# Side-chain substitutions in a minibinder against the terminase subunit Nu1

The target was the Nu1 subunit of terminase, a phage DNA packaging protein from Roseobacteraceae.

Target sequence: MEEIARLLKLTPRRVQQLAEEGVIPKSARGKYKITEAVQGYIGYLQTKVQAPQGESKNALNEARVRKTVAEAEIAEMEAAKMRGDLVDADEMREALGVVVSEIRANLLRNVPTRIASRAKSERKESAIKAIAKDEISLSLRRLSETDPNDLVGVS

Starting binder sequence: MEPFALPFSPEALRGLTPREALRAAHDFTIYNLLALVDGELTPEEVRDRLRDARRAMFAYRPRR

The two are predicted to dock like this:
Amino acid sequence: MEEIARLLKLTPRRVQQLAEEGVIPKSARGKYKITEAVQGYIGYLQTKVQAPQGESKNALNEARVRKTVAEAEIAEMEAAKMRGDLVDADEMREALGVVVSEIRANLLRNVPTRIASRAKSERKESAIKAIAKDEISLSLRRLSETDPNDLVGVS
Amino acid sequence: MEPFALPFSPEALRGLTPREALRAAHDFTIYNLLALVDGELTPEEVRDRLRDARRAMFAYRPRR
């Protein structure tokens, strides 16, 4: 790197910037081939038509920032699509599966145990039915307060 | 209230976003299960309603 920078009368940092910009090619071993580096830089100068060095440095930095911002914006757009409006038939089928599975799991995880605990001290069928109805209804009402889109978005 | 109340059909889903449609299916399912528990609907009525809702959701296409 320092050898190429010295040959081109550039700082090592400037050689790095030009390599990142694609003006000076890098070899696979992280070295620069002198011939390719010189030819790339000469071609760059020929297309720049006497551009001031400070302006070229600012343009490279601005391009790198713009690229990073664009990549972040693309990722945000993909996430928004997943949250809001992206649906095809397979995604809807999977989302419904998650909703149905959550309802089933909610009813099976705690409700039988809570019914059994409350009902074991009862002797009347009507009291046992009331307990079961109460526990199932409470579980369903709590589940109704859940936004199913939050369940799907987590997976 | 209006949990559901509205018929769950392809026409009722038209104009909803995918998030709104999923929420409607969720609420409709729970409403019918609560109505079953309360004795307001028979098991057969609930089965038929949920089957029709599932068919409507599988036929659902977002507005475009």
């Amino acid at each position: 790197m320092e050898e190429i920078a010295r040959l081109l009368k550039l700082t090592p940092r400037r050689v790095q910037q030009l390599a990142e910009e694609g003006v000076i090619p890098k070899s696979a071993r992280g070295k620069y081939k002198i011939t390719e580096a010189v030819q790339g830089y000469i071609g760059y100068l020929q297309t720049k038509v006497q551009a001031p060095q400070g302006e070229s440095k600012n343009a490279l930095n601005e391009a790198r920032v713009r690229k990073t911002v664009a990549e972040a914006e693309i990722a945000e757009m993909e996430a928004a699509k997943m949250r809001g409006d992206l649906v095809d038939a397979d995604e809807m089928r999977e989302a419904l599966g998650v909703v149905v599975s959550e309802i089933r799991a909610n009813l099976l995880r705690n409700v039988p145990t809570r019914i059994a605990s409350r009902a074991k001290s009862e002797r009347k069928e009507s009291a046992i039915k009331a307990i079961a109805k109460d526990e199932i209804s409470l579980s369903l009402r709590r589940l109704s307060e859940t936004d199913p889109n939050d369940l799907v978005g987590v997976s | 209230m209006e949990p559901f109340a509205l018929p769950f059909s392809p026409e009722a889903l038209r104009g909803l976003t995918p998030r709104e449609a999923l929420r409607a299916a969720h609420d409709f399912t729970i409403y019918n299960l609560l109505a079953l528990v309360d004795g307001e609907l028979t098991p057969e009525e609930v089965r038929d309603r949920l089957r029709d809702a599932r068919r409507a959701m599988f036929a659902y296409r977002p507005r475009r």

All structures and outcomes below were computed from models of the binding interface, not measured.

## 1. A53M + R54E

A53M + R54E, in the binder's second helix, left predicted affinity essentially unchanged. Neither original residue had touched the target consistently. Methionine reached target L96 and glutamate grazed it, but this brought no net benefit, so the starting design remained the parent sequence.

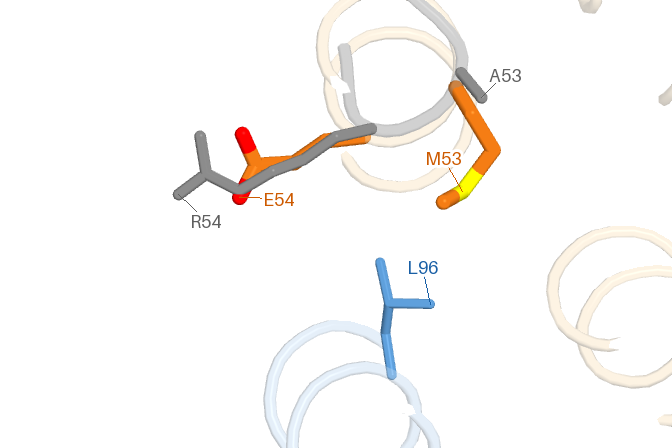
A53M + R54E near target L96, with old side chains in gray, new ones in orange and target residues in blue. Only one of the repeated predictions is pictured each time, with dashes for its possible hydrogen bonds; the discussion ignores those that don't recur across predictions.

## 2. P18Y

P18Y, in the first helix, outperformed the parent sequence in silico and was carried forward. Proline had touched target V87, whereas tyrosine also reached V154, suggesting that a larger ring covered this hydrophobic patch better. Other contacts appeared too, including a backbone hydrogen bond between binder P62 and target V87.

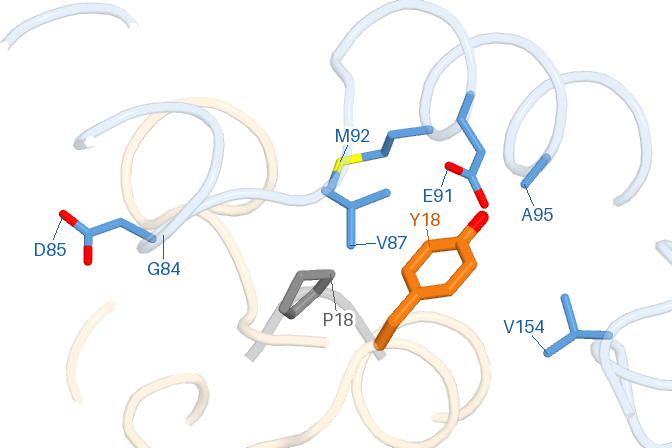
P18Y among target V87, M92, A95 and V154.

## 3. D38S

D38S was neutral in silico and was not kept. Aspartate had formed a salt bridge with target K133, which serine only brushed. The charge pair apparently contributed little, as often happens when water competes for both partners.

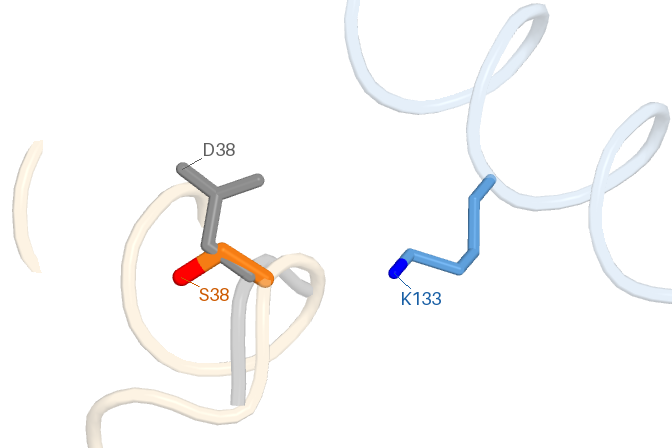
D38S beside target K133, with the old binder overlaid on the new pose.

## 4. L22Y

L22Y produced a predicted loss. Tyrosine met the same target residues as leucine (A95, V99, P148 and N149), but binder R19 lost a hydrogen bond to the backbone of target V154, and binder H26 parted from target S144. The bulkier ring may have disturbed the seating of the first helix.

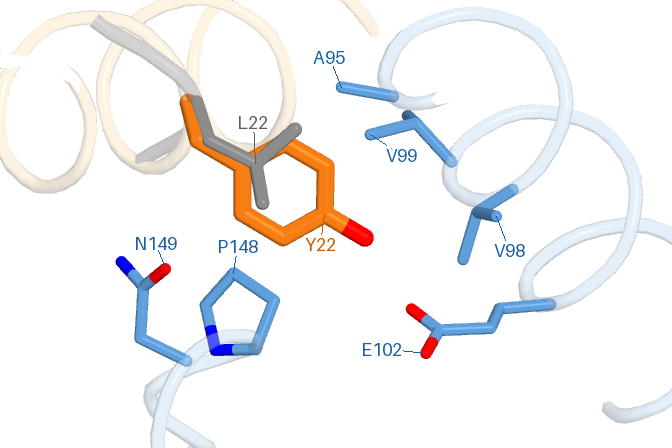
L22Y near target A95, V99, P148 and N149, with the old binder superimposed on the new pose.

## 5. Y18F + L34Q

Predicted affinity increased with Y18F + L34Q, which became the parent sequence. Phenylalanine kept target V87 and V154 and added nonpolar contacts with M92 and A95. Farther along the helix, glutamine gave up target R141 but stayed against L140 and hydrogen-bonded to S137. Either substitution, or both, could have supplied the gain.

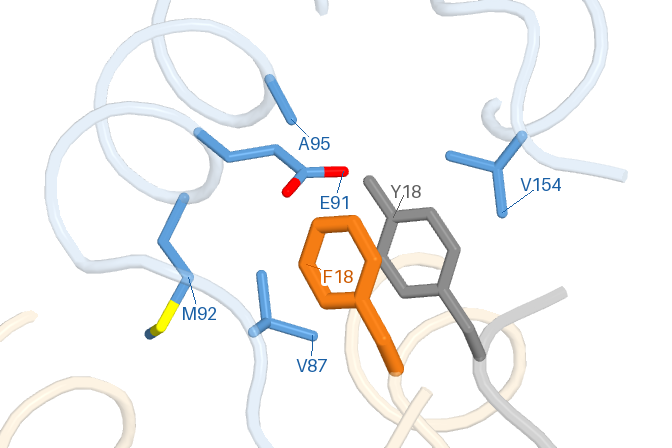
Y18F among target V87, M92, A95 and V154.

## 6. R19K + L22F

R19K + L22F underperformed the new parent sequence in silico. Position 19 kept its backbone hydrogen bond to target N149 but no longer reached S155. Phenylalanine extended to target L96, while binder M57 lost that same partner and binder F18 lost target M92. Crowding by a ring at position 22 was again plausible, although lysine could have contributed.

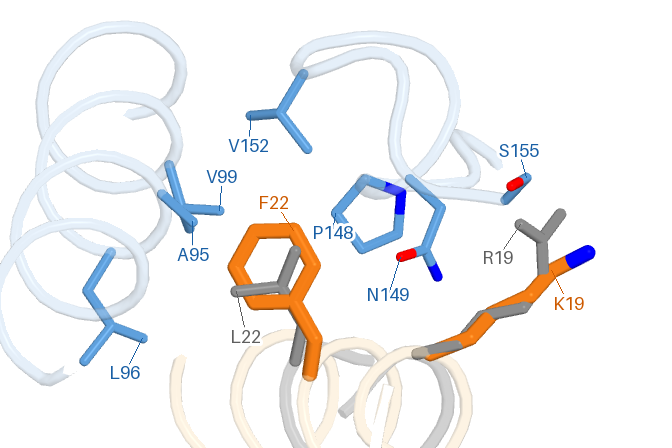
R19K + L22F near target L96, V99, N149 and S155.

## 7. H26Y

H26Y, midway along the first helix, made no appreciable difference to predicted affinity and was set aside. Like histidine, tyrosine lay against target V99 and P148 and hydrogen-bonded to the backbone of L143. It added packing with target I103 and L143, showing that more contact need not improve a design.

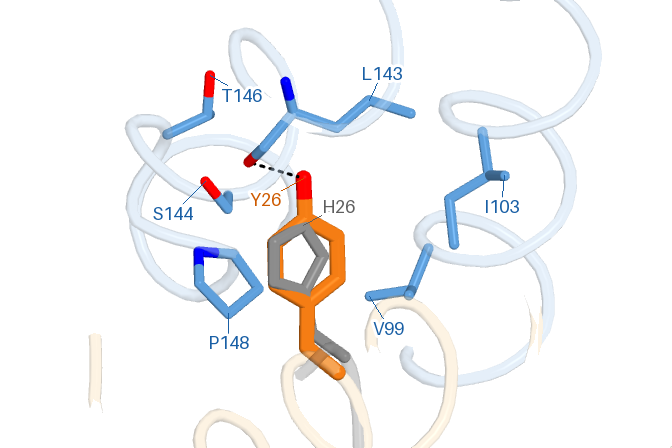
H26Y among target V99, I103, L143 and P148.

## 8. R19H + L33G

R19H + L33G caused a large predicted loss. Histidine traded contact with target S155 for a further hydrogen bond to N149. Glycine nearly abandoned target L140, against which leucine had rested. Removing a hydrophobic side chain and making the helix more flexible seemed the likelier cause, though the substitutions were not separated.

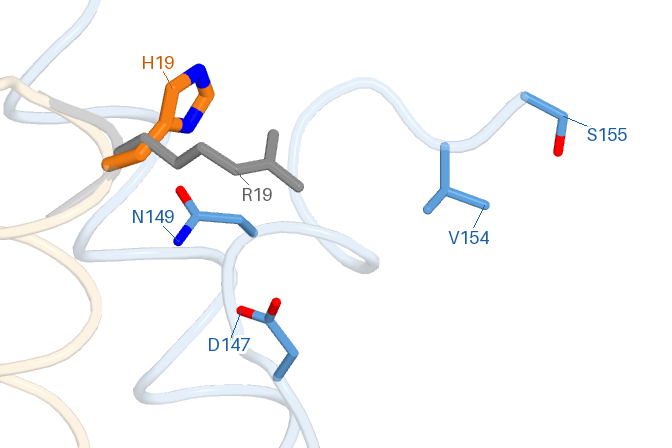
R19H near target D147, N149, V154 and S155.

## 9. F58R + R64Y

Predicted affinity decreased with F58R + R64Y. In the second helix, phenylalanine had covered target A89, M92, R93 and L96, whereas arginine only skimmed A89 and the like-charged R93. At the binder's tail, tyrosine shifted to target E76 and L86, forfeiting a salt bridge to E91 and hydrogen bonds to the backbones of G84 and D85. Both changes could have been costly.

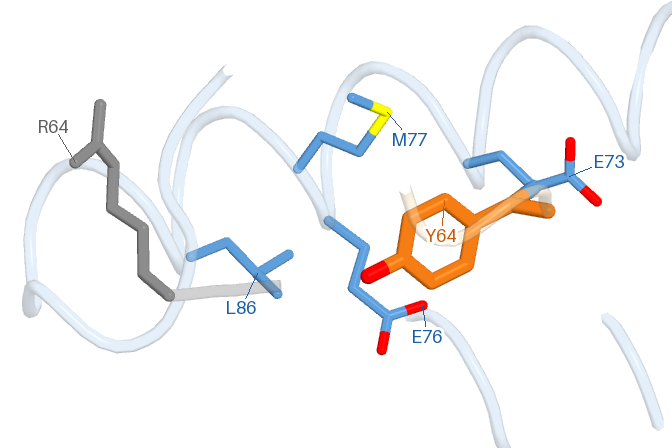
R64Y near target E76 and L86, with the old binder overlaid on the new pose.

## 10. L33E + R63Y

The L33E + R63Y variant underperformed in silico. Tyrosine settled against target A80, D85 and L86, engaging the target more closely than arginine had. Glutamate still touched target L140, but placing a charge beside that nonpolar side chain may have outweighed any benefit in the tail.

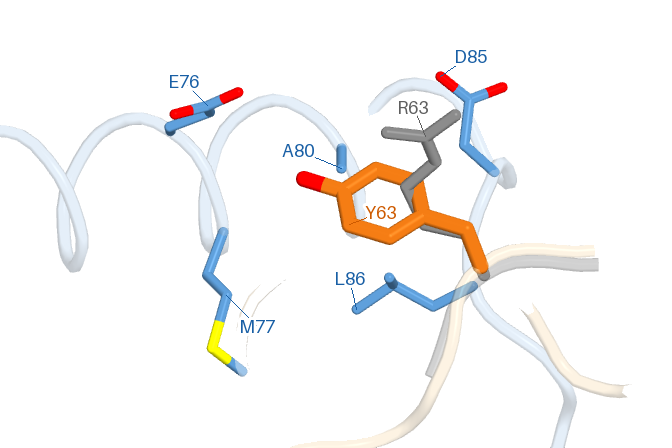
R63Y near target A80, D85 and L86, with the old binder superimposed on the new pose.

## 11. R64M

R64M alone gave a predicted loss. Methionine lay against target L86 and V87, but the salt bridge to E91 and the hydrogen bonds to G84 and D85 disappeared. Binder P62 also lost its backbone bond to target V87, suggesting that the terminal arginine helped anchor the whole tail.

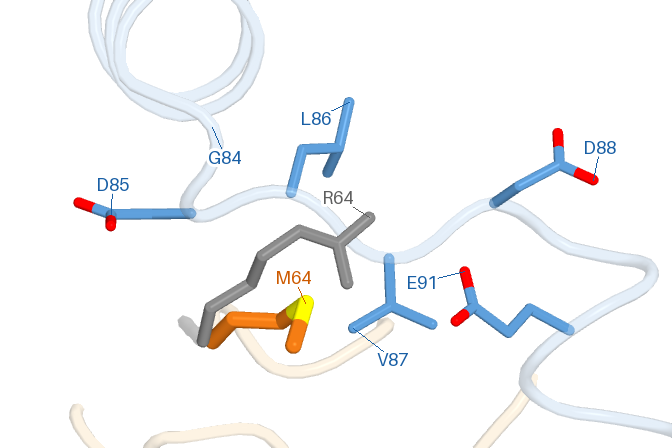
R64M among target G84, D85, L86, V87 and E91.

## 12. L33W + M57I

With L33W + M57I, predicted affinity decreased sharply. Tryptophan retained target L140 and reached L107, while isoleucine kept methionine's target partners, M92 and L96. Elsewhere, binder F58 lost target A89 and binder R64 lost target V87. These modest shifts did not explain so large a drop, though an oversized ring or a beta-branched residue in a helix might have introduced strain.

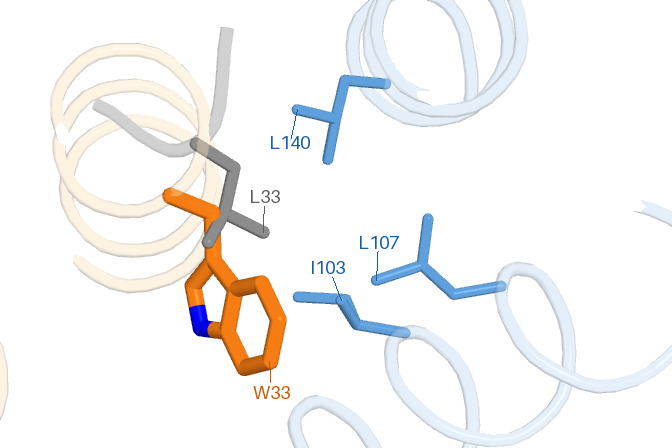
L33W beside target I103, L107 and L140.

## 13. L33H

L33H underperformed the parent sequence in silico. Histidine touched target L140 just as leucine had, so the contacts alone gave no explanation. Together with the glycine, glutamate and tryptophan variants, this isolated change suggested a preference for a medium-sized aliphatic side chain.

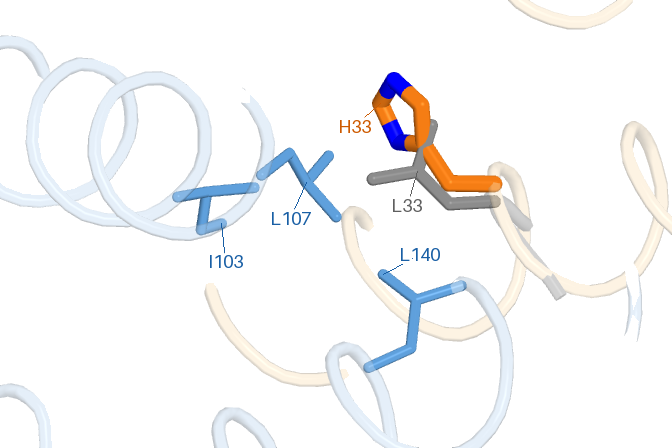
L33H beside target I103, L107 and L140.

## 14. F58L

F58L yielded a predicted gain and joined the parent sequence. Leucine kept target M92 and R93 but relinquished A89 and L96, while binder P62 came to rest against target V87. The smaller hydrophobic residue may have let the neighboring tail sit more comfortably.

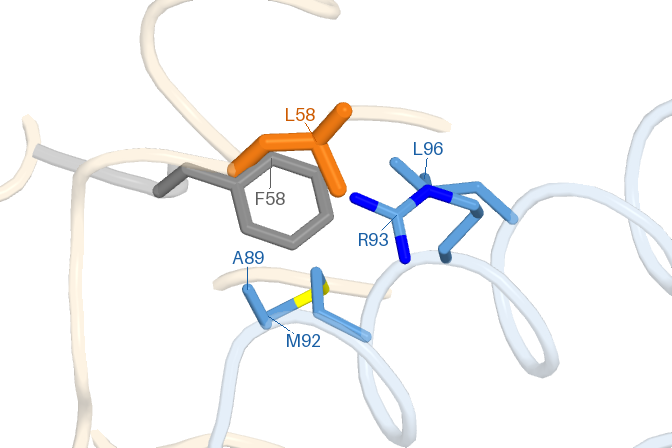
F58L among target A89, M92, R93 and L96.

## 15. H26Y + L58D

A predicted loss followed H26Y + L58D. Tyrosine again added packing with target I103 and L143, while aspartate lost target M92 and scarcely reached R93. Since H26Y had been neutral earlier, the missing hydrophobic contact at position 58 was the more probable cause.

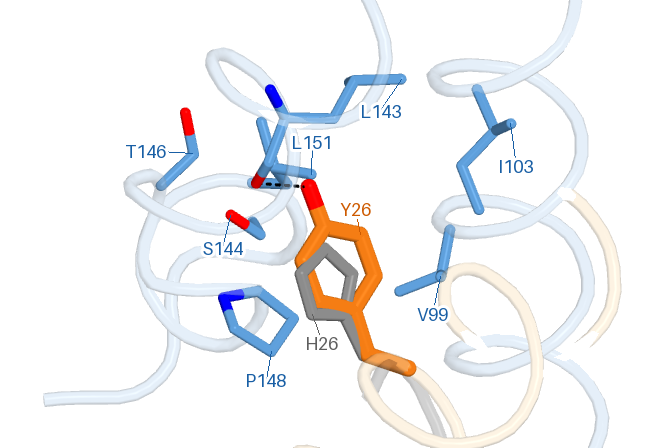
H26Y near target V99, I103, L143 and P148.

## 16. H26Y

H26Y by itself, now with binder L58 intact, matched the parent sequence in silico and was not adopted. Tyrosine repeated its earlier contacts, and binder R23 gained hydrogen bonds to the backbones of target S144 and T146 without a net advantage. This pointed to L58D as the source of the preceding loss.

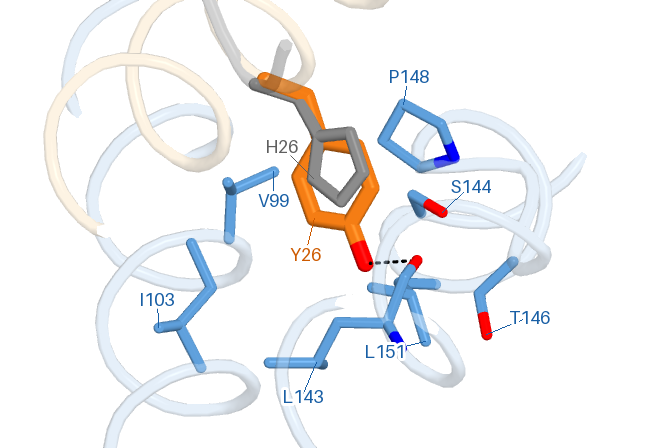
H26Y with target V99, I103, L143, S144 and T146.

## 17. F18Y + A24L

F18Y + A24L outperformed the parent sequence in silico and replaced it. The restored tyrosine touched target V87, M92, A95 and V154, just as phenylalanine had, and neither residue at position 24 made lasting contact with the target. The contacts therefore did not explain the gain, and neither substitution could be credited alone.

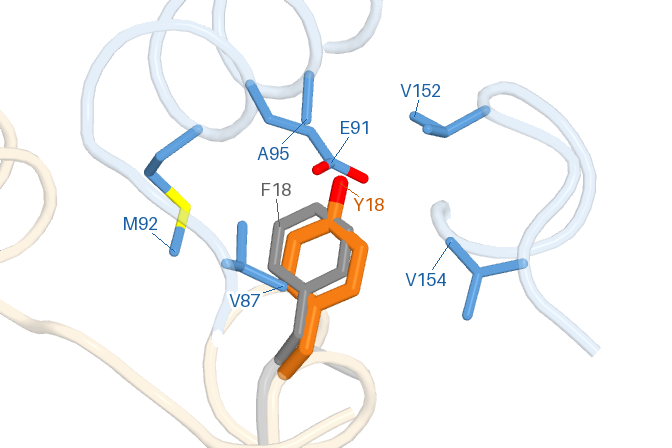
F18Y among target V87, M92, A95 and V154.

## 18. L22F

L22F led to a large predicted loss. Phenylalanine kept all of leucine's partners, but binder H26 lost its hydrogen bond to the backbone of target L143, and binder P62 lost its packing against target V87. As in the other aromatic variants at position 22, the ring seemed to fit only at the expense of contacts elsewhere.

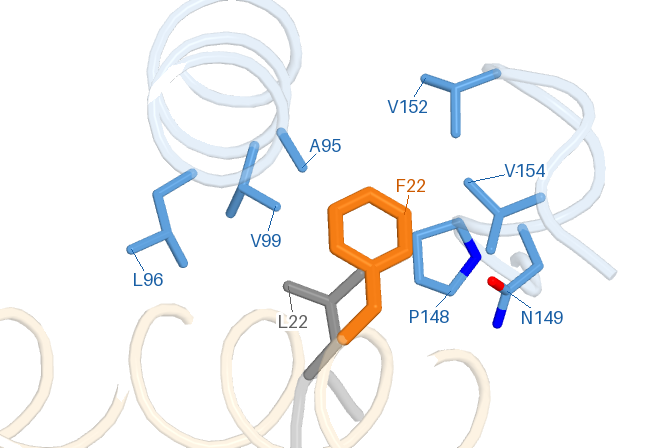
L22F among target A95, V99, P148, N149 and V152.

## The best design and what the predictions favor

The best design was variant 17, which carried P18Y + A24L + L34Q + F58L and showed a large predicted gain over the start.

Final binder sequence: MEPFALPFSPEALRGLTYREALRLAHDFTIYNLQALVDGELTPEEVRDRLRDARRAMLAYRPRR

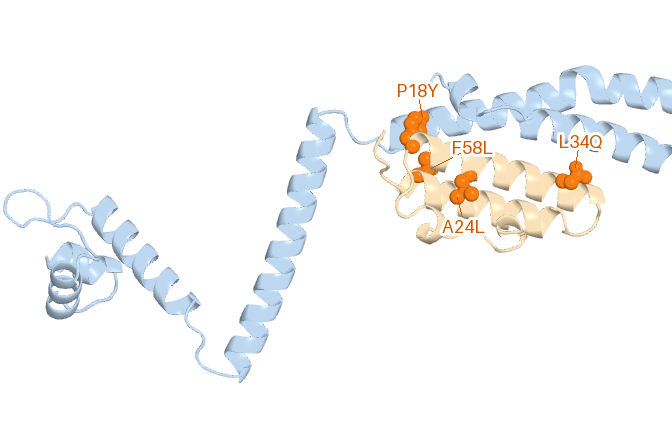
The final complex, with the target in pale blue, the binder in pale orange and side chains that differ from the start as orange spheres.

The predictions favored a first helix whose side chains matched a largely hydrophobic target surface in size as well as chemistry. That meant an aromatic ring at binder position 18 against target V87, M92, A95 and V154, leucine at 22 against target V99 and P148, and leucine at 33 against target L140. Histidine and tyrosine served about equally at 26, both bonding to the backbone of target L143. Glutamine at 34 offered a hydrogen bond to target S137, although it, like leucine at 24, was only tested in a pair.

Beyond that helix, the models preferred leucine at binder position 58 beside target M92, and arginine at 64 to tie the tail to target G84, D85 and E91. The salt bridge from binder D38 appeared dispensable. The predictions argued against aromatic rings at 22, against tiny, polar or very bulky residues at 33, against charge at 58, and against giving up the terminal arginine.